User: The target is UPF0250 protein NMC1112 from Neisseria meningitidis: MTEQKNKTSLIEFPCTFPLKVMGAVHPEFEQAVLDTVRLHAPDTQAHHITTRPSSKGNYTGATVQVKVENQEQLDNIYRALTSHKLVKVVL

The starting design is a 94-residue minibinder: MKKFMQKLLEKLIEYYKEQAKEEGLSDRVKELLNQRISILKQMLKASDEEAMKLSIEANMYLVEVIENVPKGPERWWNDMWDIVEDVLVEFESQ

Backbone model:
């Protein structure tokens, strides 16, 4: 296994990665995030997600603690979340 | 959404540059903040696909920073959330 030192990766897989998602104020937002993450990480459960209203109340923030085995899995989760209509930003 | 992302990245870069001036930060934390800043700057010049991959890497540097900051990492996550909301409001009000 070749470790690349500069800026290419700090990630050692498998790991638990905290996905940060901001999206709509919507009753289905949390479930939509969960369902979307489960497309690529099916062991993700509701207790891995926390949500809170944004400080001014215009959006909902979600943090998902997702266990990922490799970079491609994480990239696919990011793409799937970014494509969801209730999601405004994935960080 | 290129304009939204450009504005968000510029504000995040300024935020982390300011945090890097904070007294009491270890050399390791300063290094990780500088790496995050560097990656955010690269995202400004990247294609959409490359920016996505850089964004994931930038978040990992932030996770590492937050785990090493005294007195709770939530402040820096909370500040990031506030910045994101402010930029979204500006973009969507136009």
């Amino acid at each position: 296994m070749t470790e690349q030192k500069n800026k290419t990766s700090l990630i050692e897989f498998p790991c638990t990665f905290p996905l940060k998602v901001m999206g709509a104020v919507h009753p289905e937002f949390e479930q939509a995030v969960l369902d979307t993450v489960r497309l690529h990480a099916p062991d993700t459960q509701a207790h891995h997600i926390t949500t809170r209203p944004s400080s001014k109340g215009n959006y909902t923030g979600a943090t998902v603690q997702v266990k990922v085995e490799n970079q491609e899995q994480l990239d696919n989760i990011y793409r799937a979340l970014t494509s969801h209509k209730l999601v405004k930003v994935v960080l | 959404m290129k304009k939204f992302m450009q504005k968000l990245l510029e504000k995040l870069i300024e935020y982390y540059k300011e945090q890097a001036k904070e007294e009491g930060l270890s050399d390791r934390v300063k290094e990780l903040l500088n790496q995050r800043i560097s990656i955010l700057k690269q995202m400004l010049k990247a294609s959409d696909e490359e920016a996505m991959k850089l964004s994931i890497e930038a978040n990992m540097y932030l996770v590492e920073v937050i785990e090493n900051v005294p007195k709770g990492p939530e402040r820096w996550w909370n500040d990031m959330w506030d910045i994101v909301e402010d930029v979204l409001v500006e973009f969507e009000s136009q």

Where do they meet?

Advisor: Binder helix 3 lies against target F17, L74, D75, Y78 and R79, while helix 4 covers target K20, M22, R52 and the S54–Y59 loop. All structures and binding effects here are computed, not measured.

User: What do the substitutions M60W, W77E, N78Q and L88M do?

Advisor: Computed binding is about unchanged, so the start remains the current lead. Binder M88 keeps leucine's contacts with target M22, Y59 and K88, and binder E77 trades packing against target K20 for a salt bridge.

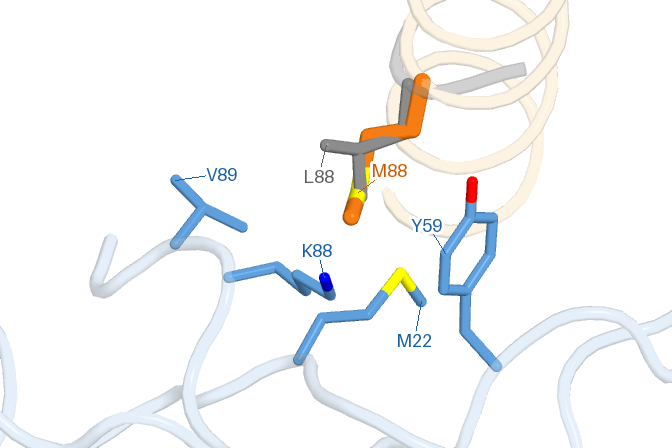
L88M beside target M22, Y59 and K88, with the old side chain gray, the new orange and target residues blue. Dashes in these pictures mark polar contacts in a single prediction; the discussion ignores those that don't recur across predictions.

User: What about L8V, W81D, V84F and E85L?

Advisor: This variant is predicted to bind far worse. Leucine cannot reproduce binder E85's hydrogen bonds to the target's S54–N58 stretch, and binder D81 gains salt bridges but loses most of tryptophan's packing. Either loss may contribute.

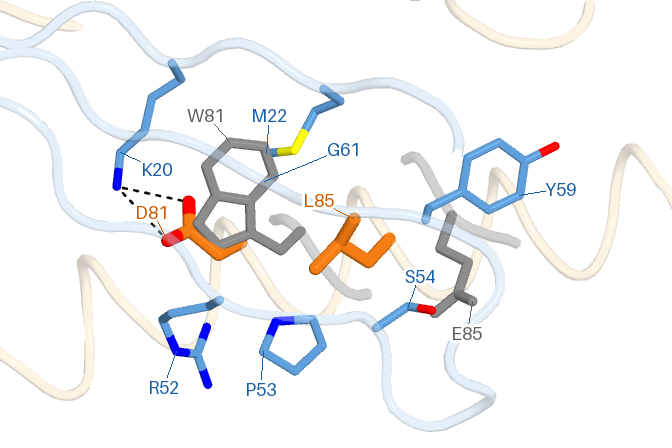
E85L and W81D near target K20, M22, R52 and S54.

User: And E49L, W81V, V84W and E85Y?

Advisor: Computed binding goes down sharply. No reliable bound structure emerges, so contacts cannot explain it, though binder E85 is again replaced.

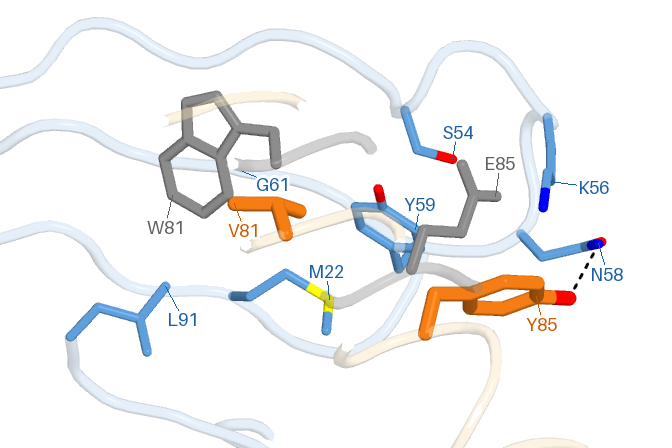
E85Y and W81V near target M22, S54 and N58.

User: How do I39T, I56F and W81E fare?

Advisor: The predicted effect is roughly neutral. Binder F56 touches the same residues as isoleucine. Binder E81 packs less than tryptophan but pairs with target K20 and R52, perhaps an even trade.

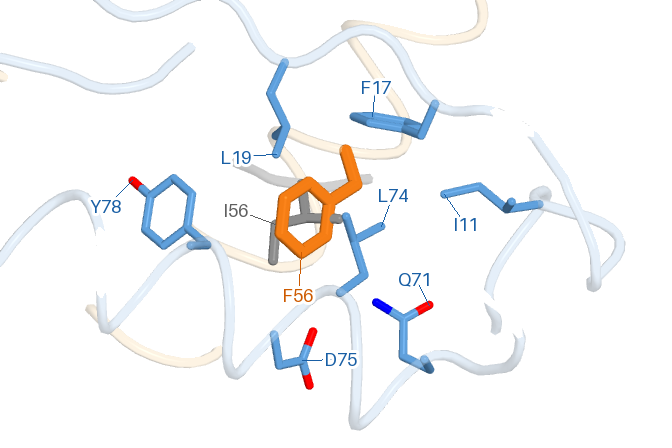
I56F among target F17, L74, D75 and Y78.

User: What about E49K, W77Y, N78Y and L88D?

Advisor: They are predicted to weaken binding greatly. Binder position 49 loses its salt bridge to target R79. Binder D88 pairs with target K88 but leaves target M22; a charge may suit this partly hydrophobic spot poorly.

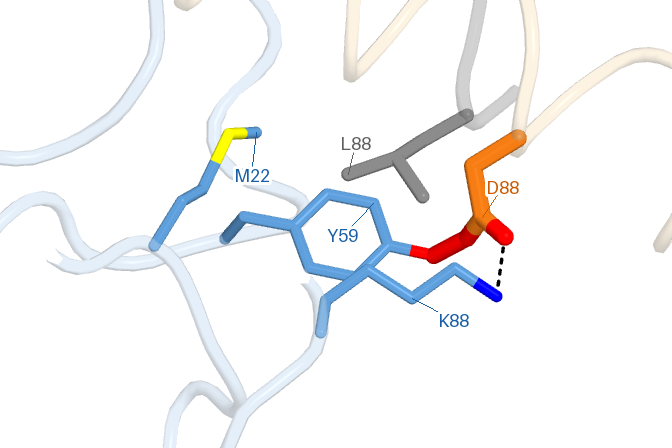
L88D beside target M22, Y59 and K88.

User: And D27K, I56Y, N59A and W81F?

Advisor: Predicted binding holds about steady. Binder Y56 adds a hydrogen bond to target D75, while the smaller binder residues A59 and F81 give up some packing.

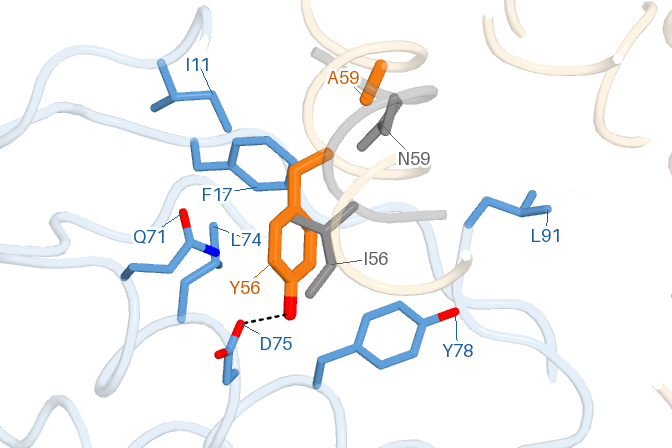
I56Y and N59A near target F17, D75 and L91.

User: What do Q35E, N59T, I66A and W81E do?

Advisor: Computed binding hardly moves. Binder T59 hydrogen-bonds to target L91's backbone, and binder E81 exchanges broad packing for a salt bridge to target R52. The other substitutions lie outside the interface.

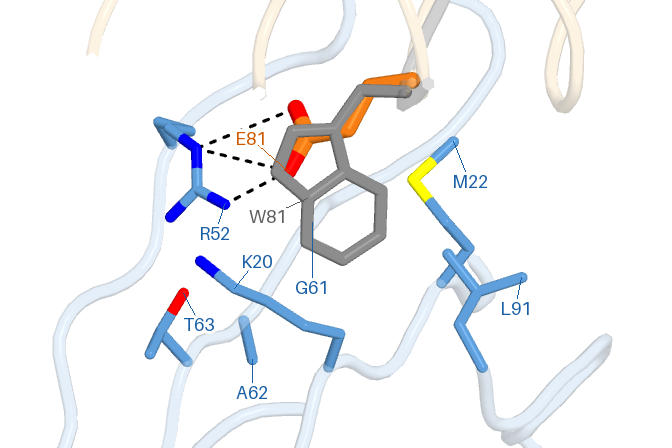
W81E near target K20, M22 and R52.

User: How about N78D, M80Q, W81E and V84A?

Advisor: This variant is predicted to bind slightly better and becomes the current lead. Binder E81 pairs with target R52, and binder A84 still touches target M22 and L91. However, binder D78 and Q80 lose contact with target R52 and K20 respectively, leaving the gain without a clear explanation.

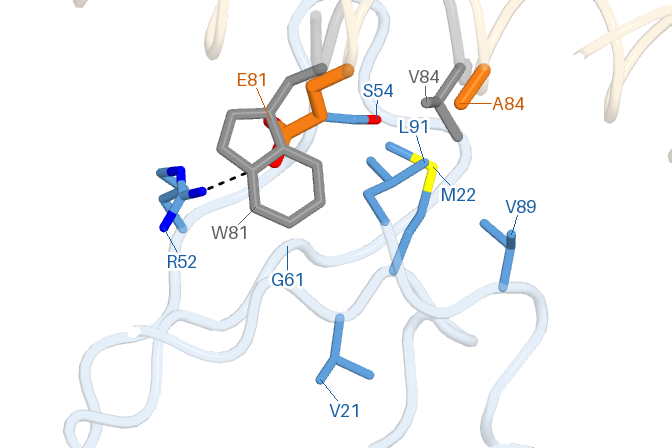
W81E and V84A near target M22, R52 and L91.

User: And L8M, Y61F, D82T and E92F?

Advisor: The predicted effect is negative. Binder F61 and T82 preserve existing contacts, but F92 forfeits glutamate's hydrogen bond to target Y59 and salt bridge to target K88, a plausible cause.

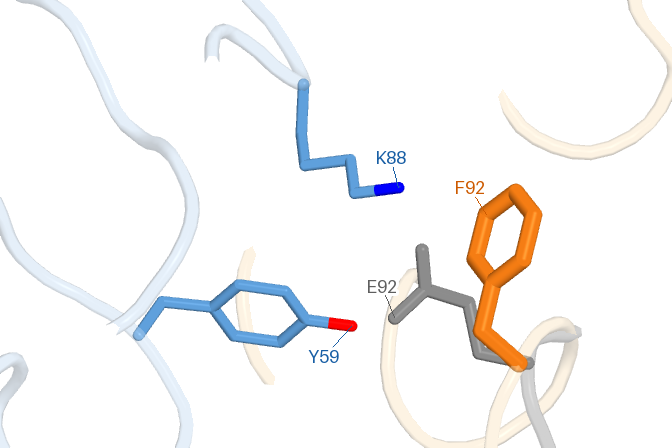
E92F beside target Y59 and K88.

User: What about K53D, E81D, V89Y and E92W?

Advisor: The variant is predicted to bind much worse. Binder position 81 gets shorter and 92 loses its charge, but the modelled complex is too uncertain to show what matters.

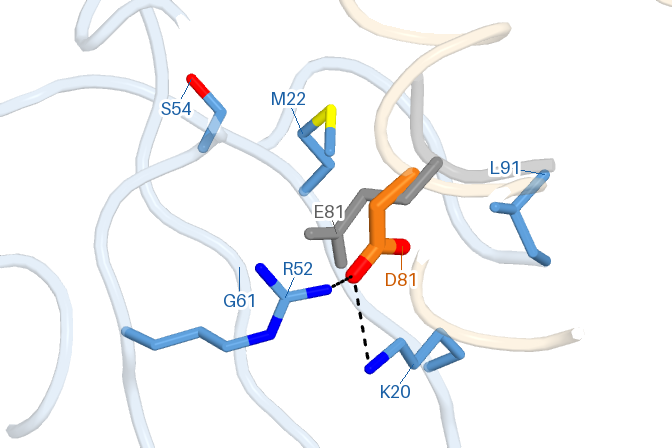
E81D near target K20, M22 and R52.

User: How do L8V, N59Y, L88V and E92D fare?

Advisor: Computed binding goes down. Binder Y59 gains packing against target P18, K20 and L91, so extra contacts need not help. Binder V88 loses a backbone hydrogen bond to target Y59, and binder D92 stops packing against it, which may outweigh the gains.

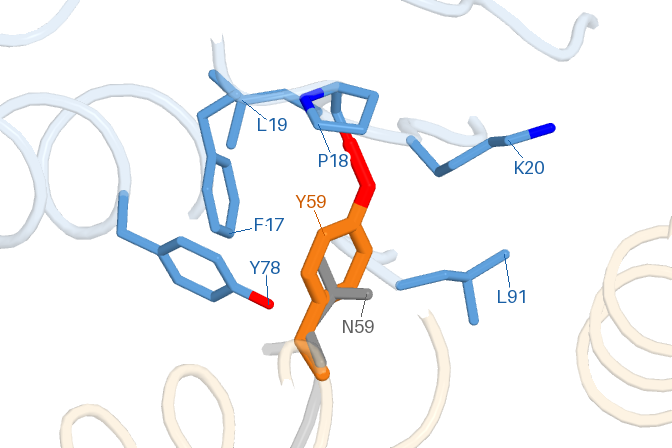
N59Y among target F17, P18, K20 and L91.

User: And I56F, N59T and W76Y?

Advisor: These are predicted to strengthen binding, and the variant becomes the current lead. Binder F56 reaches target F17, which isoleucine misses in the previous lead. Binder T59 gives up hydrogen bonds but rests against target F17 and P18; binder Y76 makes no lasting contact. Better hydrophobic packing may be responsible, although I56F and N59T each appear in earlier neutral variants.

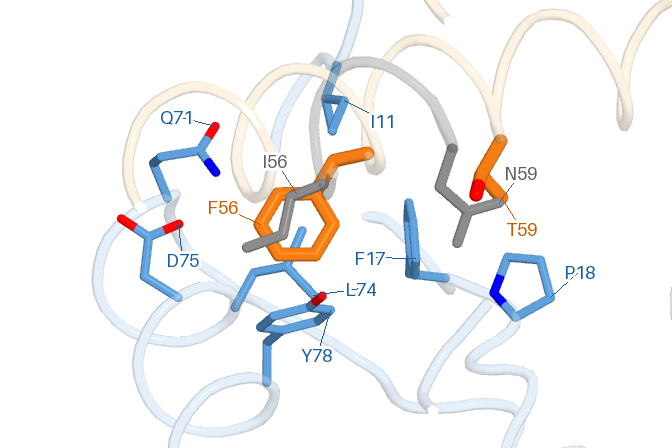
I56F and N59T near target F17, P18 and Y78.

User: What do R36A, S38D, S47D and E64A do?

Advisor: Predicted binding stays about level. None of the replaced residues steadily touches the target, and binder D38's new hydrogen bond to target M1's backbone brings no evident benefit.

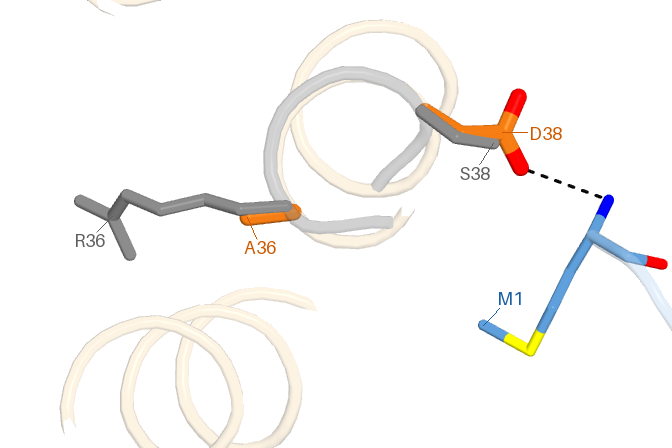
S38D and R36A with target M1.

User: How about T59S, W77R, Q80M and E81W?

Advisor: They are predicted to weaken binding. Binder M80 and W81 restore packing, but the latter gives up the salt bridge to target R52. Binder S59 and R77 only graze the target, so looser packing there may also contribute.

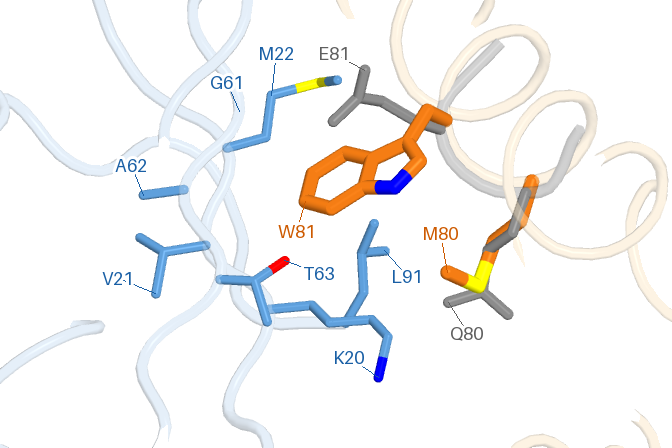
E81W and Q80M near target K20, M22 and L91.

User: And M52Q, K53E, M60K and E81M?

Advisor: The predicted effect is strongly negative. Binder E53 and M81 lose salt bridges to target D75 and R52. Binder Q52 and K60 lose packing against target Y78 and F17, suggesting that those rings prefer nonpolar partners.

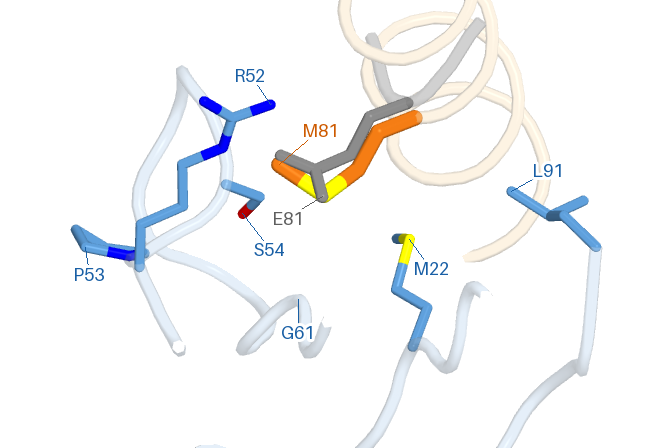
E81M near target M22, R52 and S54.

User: What about Q6R, R36A and S38D?

Advisor: Computed binding is essentially unchanged. These binder positions in helices 1 and 2 make no stable target contact before or after.

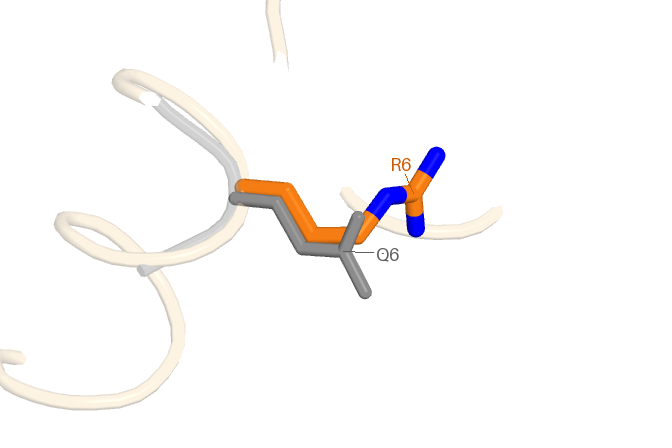
Q6R, with no target residue close enough to draw.

User: How do R36A, S47D, V65I and G72N fare?

Advisor: Computed binding goes up slightly, making this the current lead. None of these binder positions touches the target consistently, so contacts do not explain the gain.

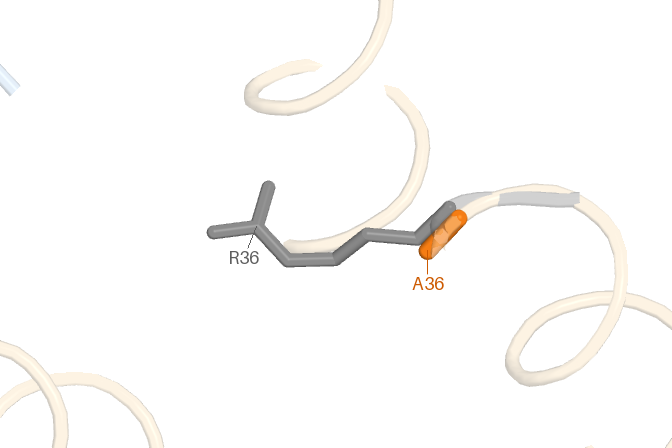
R36A, with no target residue close enough to draw.

User: Which design is best overall?

Advisor: It carries N78D, M80Q, W81E and V84A, then I56F, N59T and W76Y, then R36A, S47D, V65I and G72N. It is predicted to bind far better than the start, with a confidently modelled interface.

Its sequence is: MKKFMQKLLEKLIEYYKEQAKEEGLSDRVKELLNQAISILKQMLKADDEEAMKLSFEATMYLVEIIENVPKNPERYWDDQEDIAEDVLVEFESQ

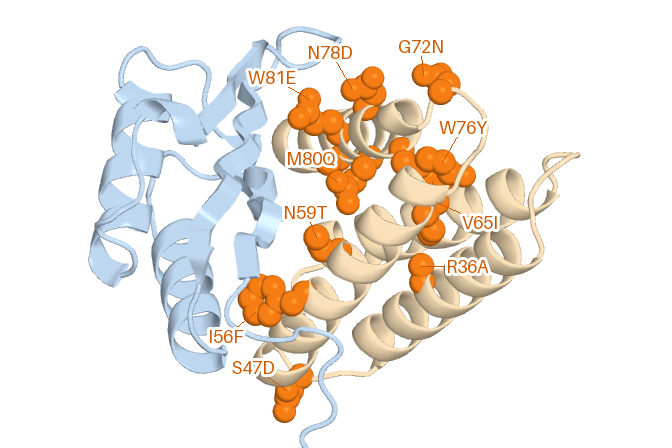
The final complex, with the target pale blue, the binder pale orange and side chains that differ from the start as orange spheres.

User: What does this target want from a binder?

Advisor: Because substitutions come in groups, individual preferences are inferences. On binder helix 3, the predictions favor nonpolar M52, F56 and M60 against the target patch of I11, F17, L74 and Y78, with compact binder T59 alongside. Binder E49 and K53 complement target R79 and D75.

On helix 4, they favor binder E85 hydrogen-bonding to the target's S54–N58 stretch, plus leucine or methionine at 88 and glutamate at 92 against target Y59 and K88. Binder E81 suits target R52, though aromatic residues also fit there in some variants.

The predictions disfavor combinations that replace binder E85 or E92, shorten position 81 to aspartate, or put polar or charged side chains at 52, 60 or 88.